A binder at this site on the GH32 C-terminal domain-containing protein, a bacterial protein, faced a largely polar surface. An exposed β-strand offered backbone hydrogen bonds, but arginines and acidic residues surrounded it, and each group covered on binding needed a partner to replace the water it lost.

The target sequence was: GHHIQIDGDQRYRLGNDTDYLEFGYDSKAQQVYIDRSHLVQKILGEEEQDTSRRYVDIEAKELEVVLDKNSIEIFVNQGEASLTATYYLTVPAGLSRID

The starting binder, a 94-residue miniprotein, was: ELELKFDANGNGTLTDKADPSKPLKIAINDIPPNEKLKSFTRPLKPDKDGILRTKVKTKSKKREYILRIAVRKTPDGKYRIIGNKLTPVPPPPQ

This is the structural model for those sequences.
């Protein structure tokens, strides 16, 4: 999995500019999050895309991100918190940092 | 013994009753967006492989899931989450 040291805000995208899953750390809010609102492919037979951001309130120092074909798992501070989500991309799953 | 608490939105905590000051936190989003979980608080013990296992129902009671949380103990005696997975249970035959 990808190991990330947290130094302030960090935002990552899986996908491209218009079809992506975003995840990262909001240092002001002290929240690690997964955001599926920009995915083109709807979640498993639903008519609406999930527009809510999933998050945990935690002071994050490091993340471990485990990506599978259609799932993401984030472990915060070596397992003090865990976030999971299912996602579907219609584009190649390129990982990029956007801040 | 660990105490697992989940709310309707899939946010949860896992608390070691021997060290309750820093609960572990869990957020899952593997259920349909228009479904809510039936909230609960349950004591659980990890099995010999470190797995906590419990059945979770939606508020509608139309869907059930098996939640599996894998934990380990660090050398200083604290629990850490090393996996969590929500697997749907097929409905019973009619």
């Amino acid at each position: 999995g990808h190991h990330i040291q947290i130094d302030g805000d960090q935002r990552y995208r899986l996908g491209n500019d218009t079809d992506y899953l975003e995840f990262g750390y909001d240092s002001k809010a002290q929240q690690v999050y997964i955001d599926r609102s920009h995915l083109v492919q709807k979640i498993l037979g639903e008519e609406e895309q999930d527009t809510s951001r999933r998050y945990v309130d935690i002071e994050a120092k490091e993340l471990e991100v485990v990506l599978d074909k259609n799932s993401i798992e984030i472990f915060v501070n070596q397992g003090e918190a865990s976030l999971t989500a299912t996602y579907y991309l219609t584009v190649p799953a390129g990982l990029s940092r956007i801040d | 013994e660990l105490e697992l608490k989940f709310d309707a939105n899939g946010n949860g905590t896992l608390t070691d009753k021997a060290d309750p000051s820093k609960p572990l936190k869990i957020a899952i989003n593997d259920i349909p967006p228009n479904e809510k979980l039936k909230s609960f608080t349950r004591p659980l013990k990890p099995d010999k492989d470190g797995i906590l296992r419990t059945k979770v129902k939606t508020k509608s009671k139309k869907r059930e899931y098996i939640l599996r949380i894998a934990v380990r103990k660090t050398p200083d005696g604290k629990y850490r989450i090393i996996g969590n997975k929500l697997t749907p249970v097929p409905p019973p035959p009619q």

Every structure, and every gain, loss or tie described here, was estimated by computation rather than measured. In the starting model, the binder's third strand paired with the target backbone at E80, S82 and T84, while its seventh strand paired at target G79. Substitutions always refer to the binder, and each mutant was compared with the parent sequence, the best design up to that point.

The L24S mutant underperformed the parent sequence by a wide margin in silico. Binder L24, in the third strand, had rested against target E80, whereas with serine no reliable bound arrangement was found. A small polar side chain may have been unable to support this end of the strand.

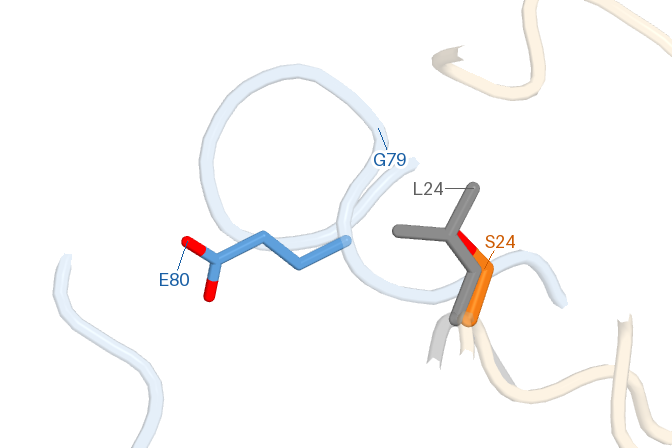
Substitution L24S near target G79 and E80, with the old side chain in gray, the new one in orange and target residues in blue. Only one of the repeated predictions is pictured each time, with dashes for its possible hydrogen bonds; some don't hold up in repeat predictions, and the text doesn't count them.

K25Y/P32H also underperformed. Tyrosine kept the backbone pairing with target E80 and S82 but lost the lysine's hydrogen bond to the backbone of target D57. In the following loop, histidine stayed against target E46 and added a hydrogen bond to it. The lost lysine contact was a plausible cause, although the two effects could not be separated.

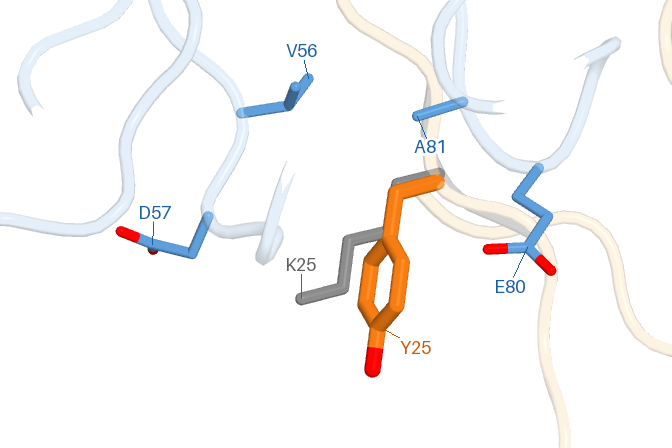
Substitution K25Y with target V56, D57, E80 and A81.

L24M/N29S performed on a par with the parent sequence. Methionine lay against target E80 as leucine had, consistent with a need for nonpolar bulk. At the strand's other end, serine gave up the asparagine's hydrogen bond to target D50 and its packing against target R36, but kept the backbone bonds and added a hydrogen bond to the backbone of target T84.

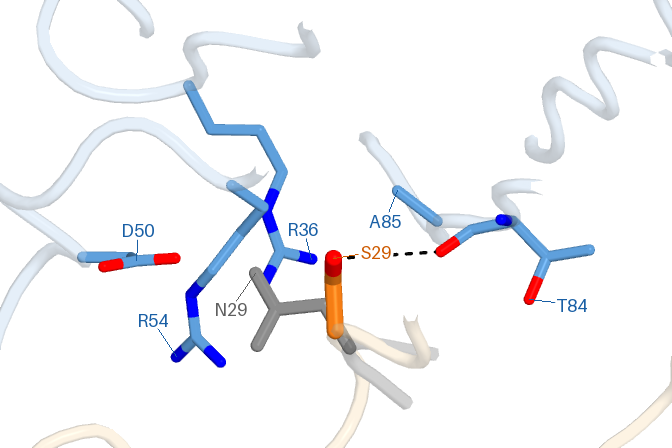
Substitution N29S among target R36, D50, R54, T84 and A85.

A27S/N34R outperformed the parent sequence in silico. Serine preserved the alanine's pairing with target S82 and T84 and its contact with target L83. Binder loop position 34, previously without a stable partner, now formed a salt bridge with target E48. A positive charge suited this acidic loop, but neither substitution was tested alone, and both were carried forward.

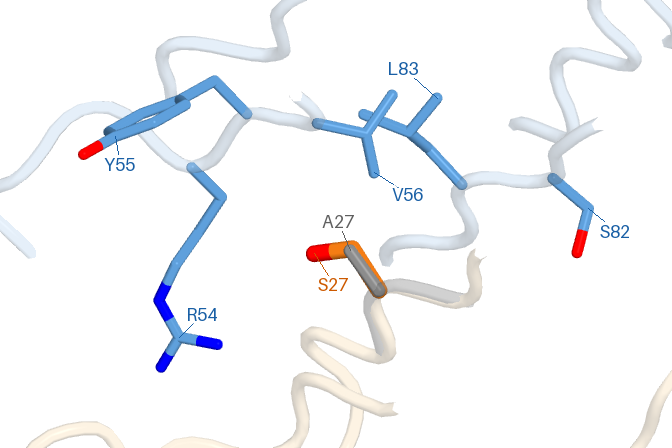
Substitution A27S beside target R54, V56, S82 and L83.

With K25F/N29H, the binder underperformed. Phenylalanine lost the lysine's contacts with target V56 and D57, histidine lost the asparagine's hydrogen bond to target R54, and the backbone of binder N9 also released that arginine. Both aromatic replacements of binder K25 had thus accompanied a decline, perhaps because neither could reach the target backbone as a flexible amine did.

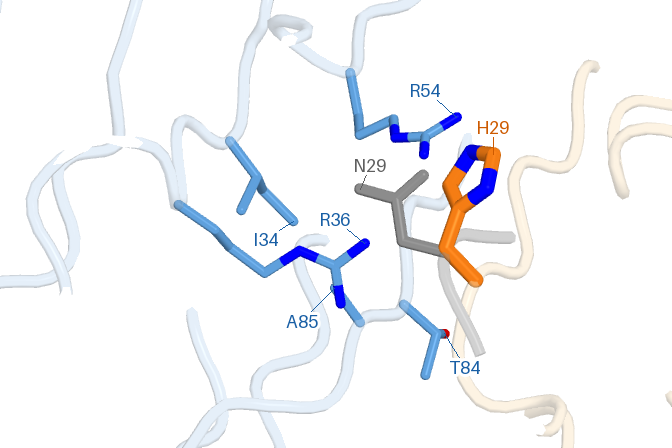
Substitution N29H among target R36, R54, T84 and A85.

I28G made no appreciable difference. The backbone hydrogen bond from this third-strand position to target R54 disappeared, as did contacts of binder K25 with target V56 and binder N84 with target T84. Binder D30 meanwhile gained a salt bridge to target R36 and packing against target T86, which may have compensated.

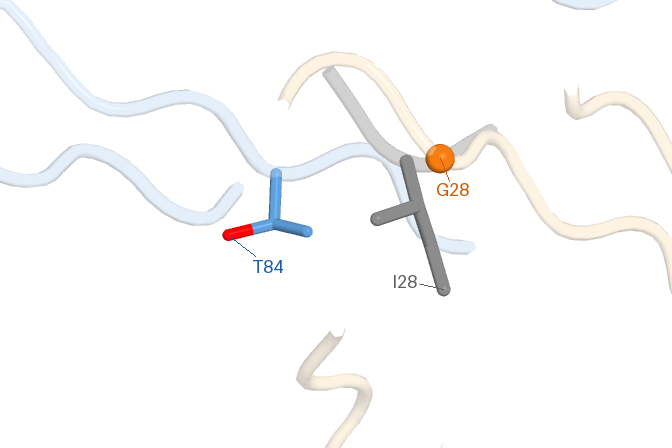
Substitution I28G next to target T84.

The I82R mutant outperformed the parent sequence and replaced it. Both side chains at this seventh-strand position only grazed target F75, so direct contact did not explain the gain. The effect may have been indirect, since binder N29 gained a hydrogen bond to target R36, binder R72 bonded to the backbone of target Q78, and binder I81 settled against target A81.

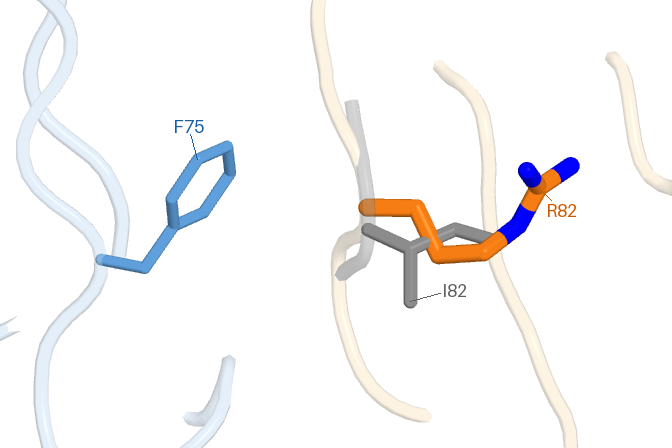
Substitution I82R near target F75.

N29Q left performance essentially unchanged. Glutamine, the same amide on a longer arm, reproduced the asparagine's contacts with target R36, R54, T84 and A85. Binder P33 shifted from target D50 toward target I43, L44 and G45 without evident benefit.

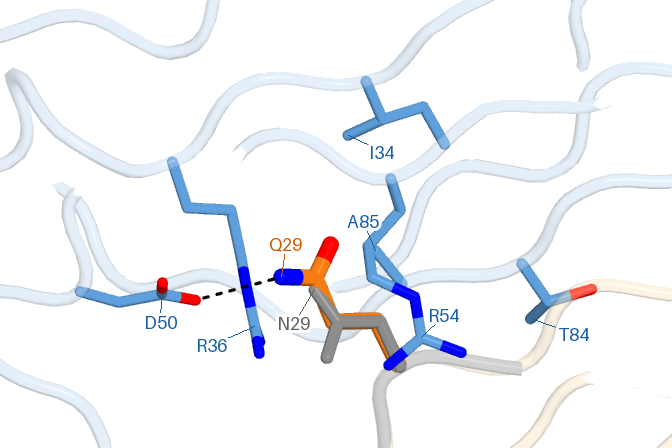
Substitution N29Q among target R36, R54, T84 and A85.

I28G/P32K underperformed in silico. Glycine again lost the backbone bond to target R54, and lysine lay against target G45 where proline had met target E46. Binder D30 gained a salt bridge to target R36, but binder N9 and N11 lost their hydrogen bonds to target R54, and N29 lost one to target R36. Because I28G had been tolerated alone, suspicion fell on removing the loop-stiffening proline, although the parent sequence had changed in between.

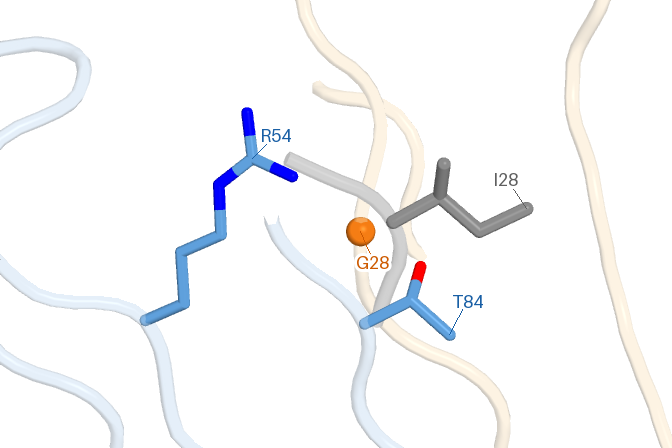
Substitution I28G with target R54 and T84.

I26F/N84Q outperformed the parent sequence. Phenylalanine, in the third strand, only brushed target V56 and S82. Glutamine, in the seventh, lost a backbone bond to target E73 but kept the hydrogen bonds to target S82 and T84 and now also packed against both. Binder N29 gained a hydrogen bond to target R54 and backbone pairing with target T86, and binder D30 bonded to target T84, while binder N11, S27 and I28 released target R54. The extended pairing may have helped, and both substitutions were retained without either being isolated.

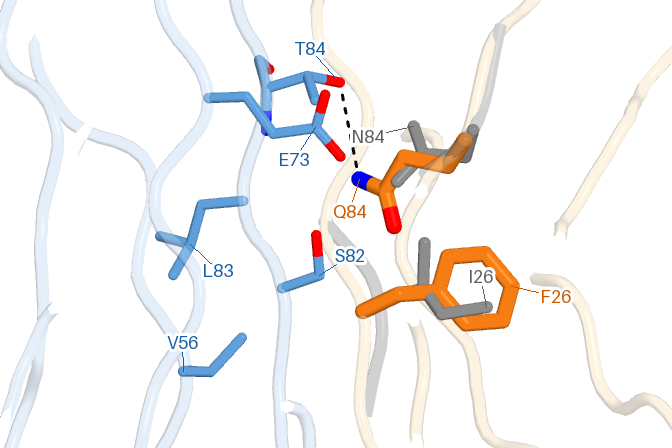
Substitutions N84Q and I26F with target V56, E73, S82, L83 and T84.

The N29D/R80I mutant underperformed. Aspartate formed salt bridges with target R36 and R54, yet lost the backbone bonds to target R36 and T86. Isoleucine, in the seventh strand, kept contact with target G79 but lost the arginine's packing and salt bridge with target E80. Charge complementarity at binder position 29 was therefore not enough to carry this pair.

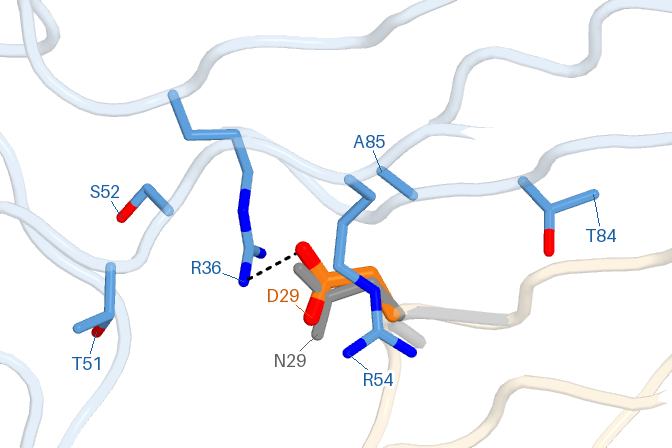
Substitution N29D among target R36, R54, T84 and A85.

L4I/I28P underperformed severely in silico. Binder position 4, in the first strand, had no lasting target contact with either residue. Proline made a backbone bond to target R54 and binder D30 gained salt bridges to target R36 and R54, but binder S27 left target L83, and binder N9 and N29 lost backbone bonds to the target arginines. Proline lacks an amide hydrogen and may have distorted the pairing strand, though an effect of L4I on the fold could not be excluded.

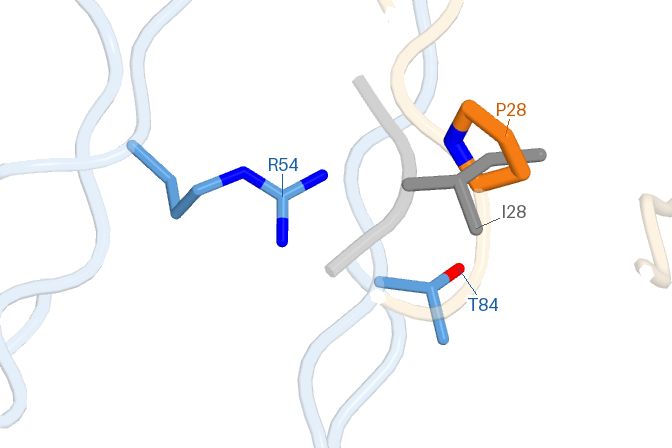
Substitution I28P beside target R54 and T84.

F26Y/D30E roughly matched the parent sequence. Tyrosine was as marginal to target V56 and S82 as phenylalanine had been. Glutamate, just past the third strand, exchanged a hydrogen bond to target T84 for packing and kept the backbone bond to target T86.

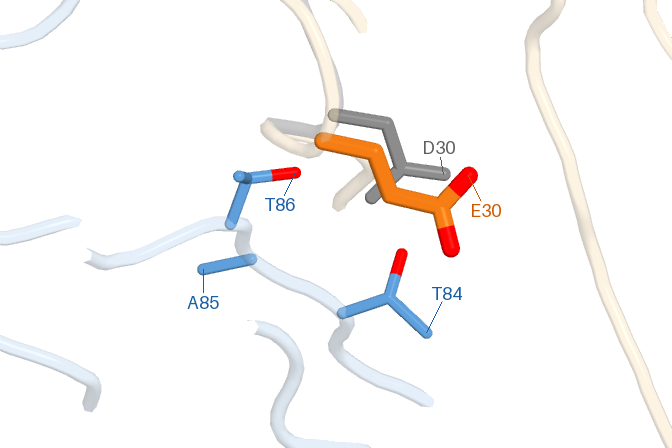
Substitution D30E alongside target T84, A85 and T86.

No clear change followed R34K/E35R. Lysine moved the loop's salt bridge from target E46, the arginine's partner in the parent sequence, to target E48, and the new arginine at binder position 35 scarcely reached target E46. The extra positive charge brought no apparent advantage.

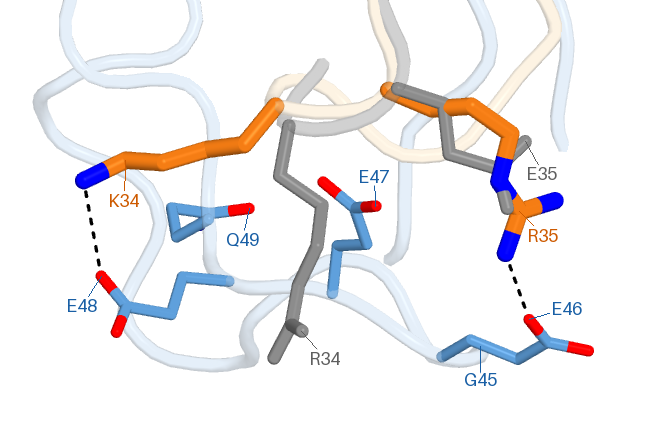
Substitutions R34K and E35R facing target E46, E47 and E48.

R34K alone was likewise neutral. Lysine made only glancing contact with target E48, and the salt bridge to target E46 was gone. A fixed ion pair thus seemed dispensable, although general attraction to the acidic loop might still have contributed.

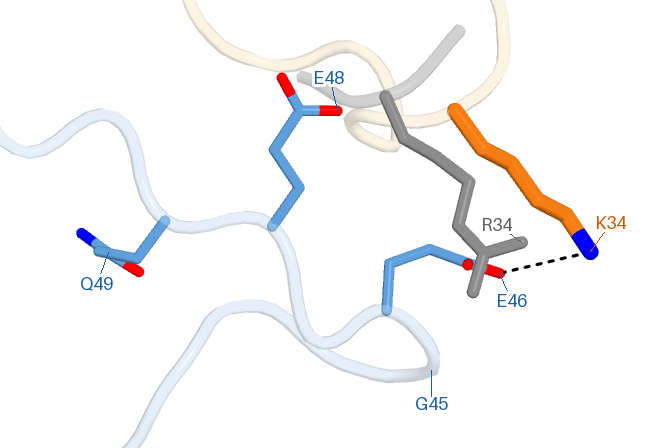
Substitution R34K near target E46 and E48.

N29V/I81V underperformed the parent sequence. Valine at binder position 29 had no polar side chain for the target arginines, and kept only packing against target R54 and pairing with target T84. The shorter side chain at binder position 81 no longer reached target S82, though its backbone still paired with target G79. Either loss could have been responsible.

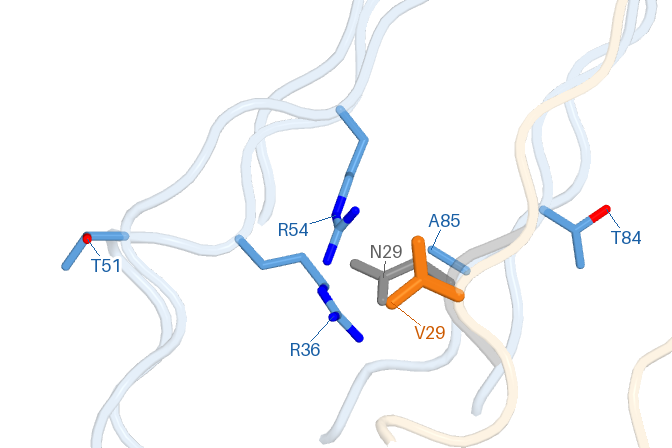
Substitution N29V among target R36, R54, T84 and A85.

For R82A/Q84P, the result was again underperformance. Alanine, like arginine, hardly met target F75, while proline kept some contact with target S82 but lost the glutamine's hydrogen bonds to target S82 and T84. Those losses offered one explanation, but the mutant also removed an arginine that had been beneficial on its own.

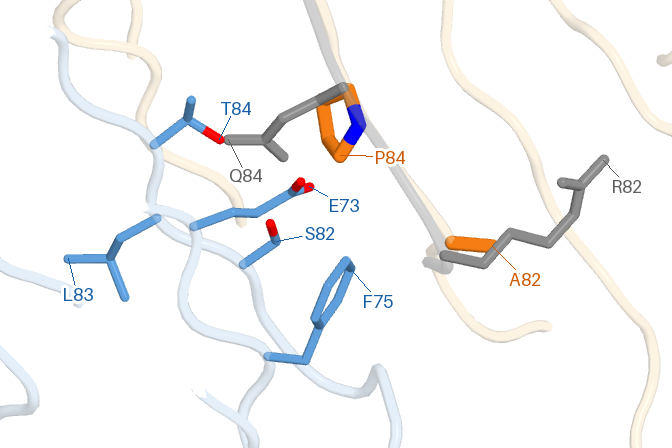
Substitutions Q84P and R82A with target F75, S82 and T84.

R80L performed about as well as the parent sequence. Leucine gave up the salt bridge to target E80 but packed against target Q78, G79 and E80. Since isoleucine had lost contact with target E80 altogether, covering that residue may have mattered more than pairing with its charge.

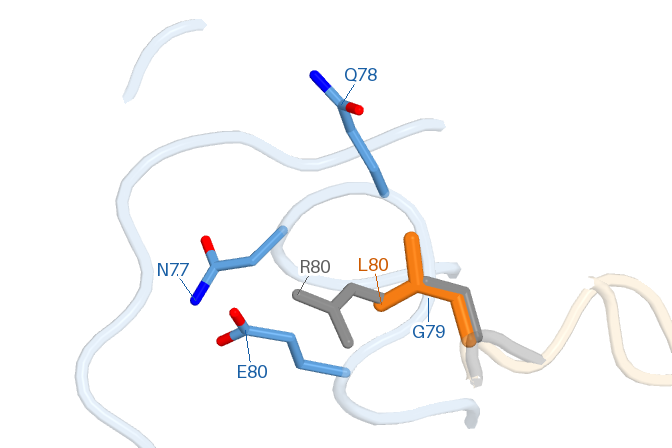
Substitution R80L against target Q78, G79 and E80.

The best design overall was I26F/A27S/N34R/I82R/N84Q, which far outperformed the starting binder in silico and had a confidently modelled interface.

Its sequence was: ELELKFDANGNGTLTDKADPSKPLKFSINDIPPREKLKSFTRPLKPDKDGILRTKVKTKSKKREYILRIAVRKTPDGKYRIRGQKLTPVPPPPQ

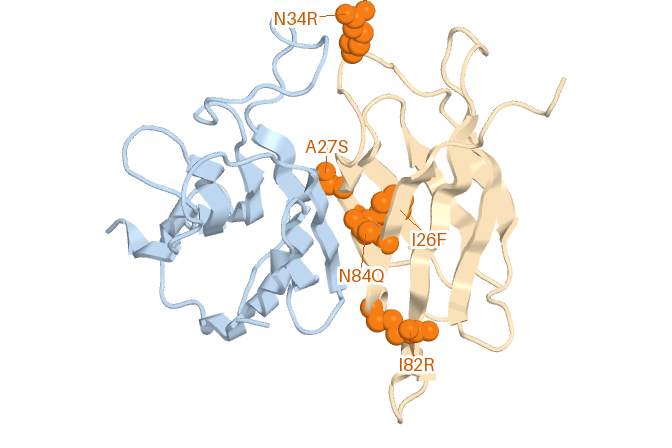
The final complex, with the target in pale blue, the binder in pale orange and side chains that differ from the start as orange spheres.

The predictions favored a binder built on backbone pairing, with positions 25, 27 and 29 running along target E80 to T86 and position 81 meeting target G79. The preferred side chains were leucine or methionine at binder position 24, lysine at 25 to reach target D57, and a neutral polar residue, particularly an amide, at 29 beside target R36 and R54. They also included proline at binder position 32, a basic residue at 34, arginine or leucine at 80, arginine at 82, and glutamine at 84 against target S82 and T84. The predictions argued against serine at binder position 24 and, from paired substitutions only, against aromatics at 25, histidine, aspartate or valine at 29, replacing P32, and proline within either pairing strand. Added salt bridges alone were a poor guide to predicted improvement.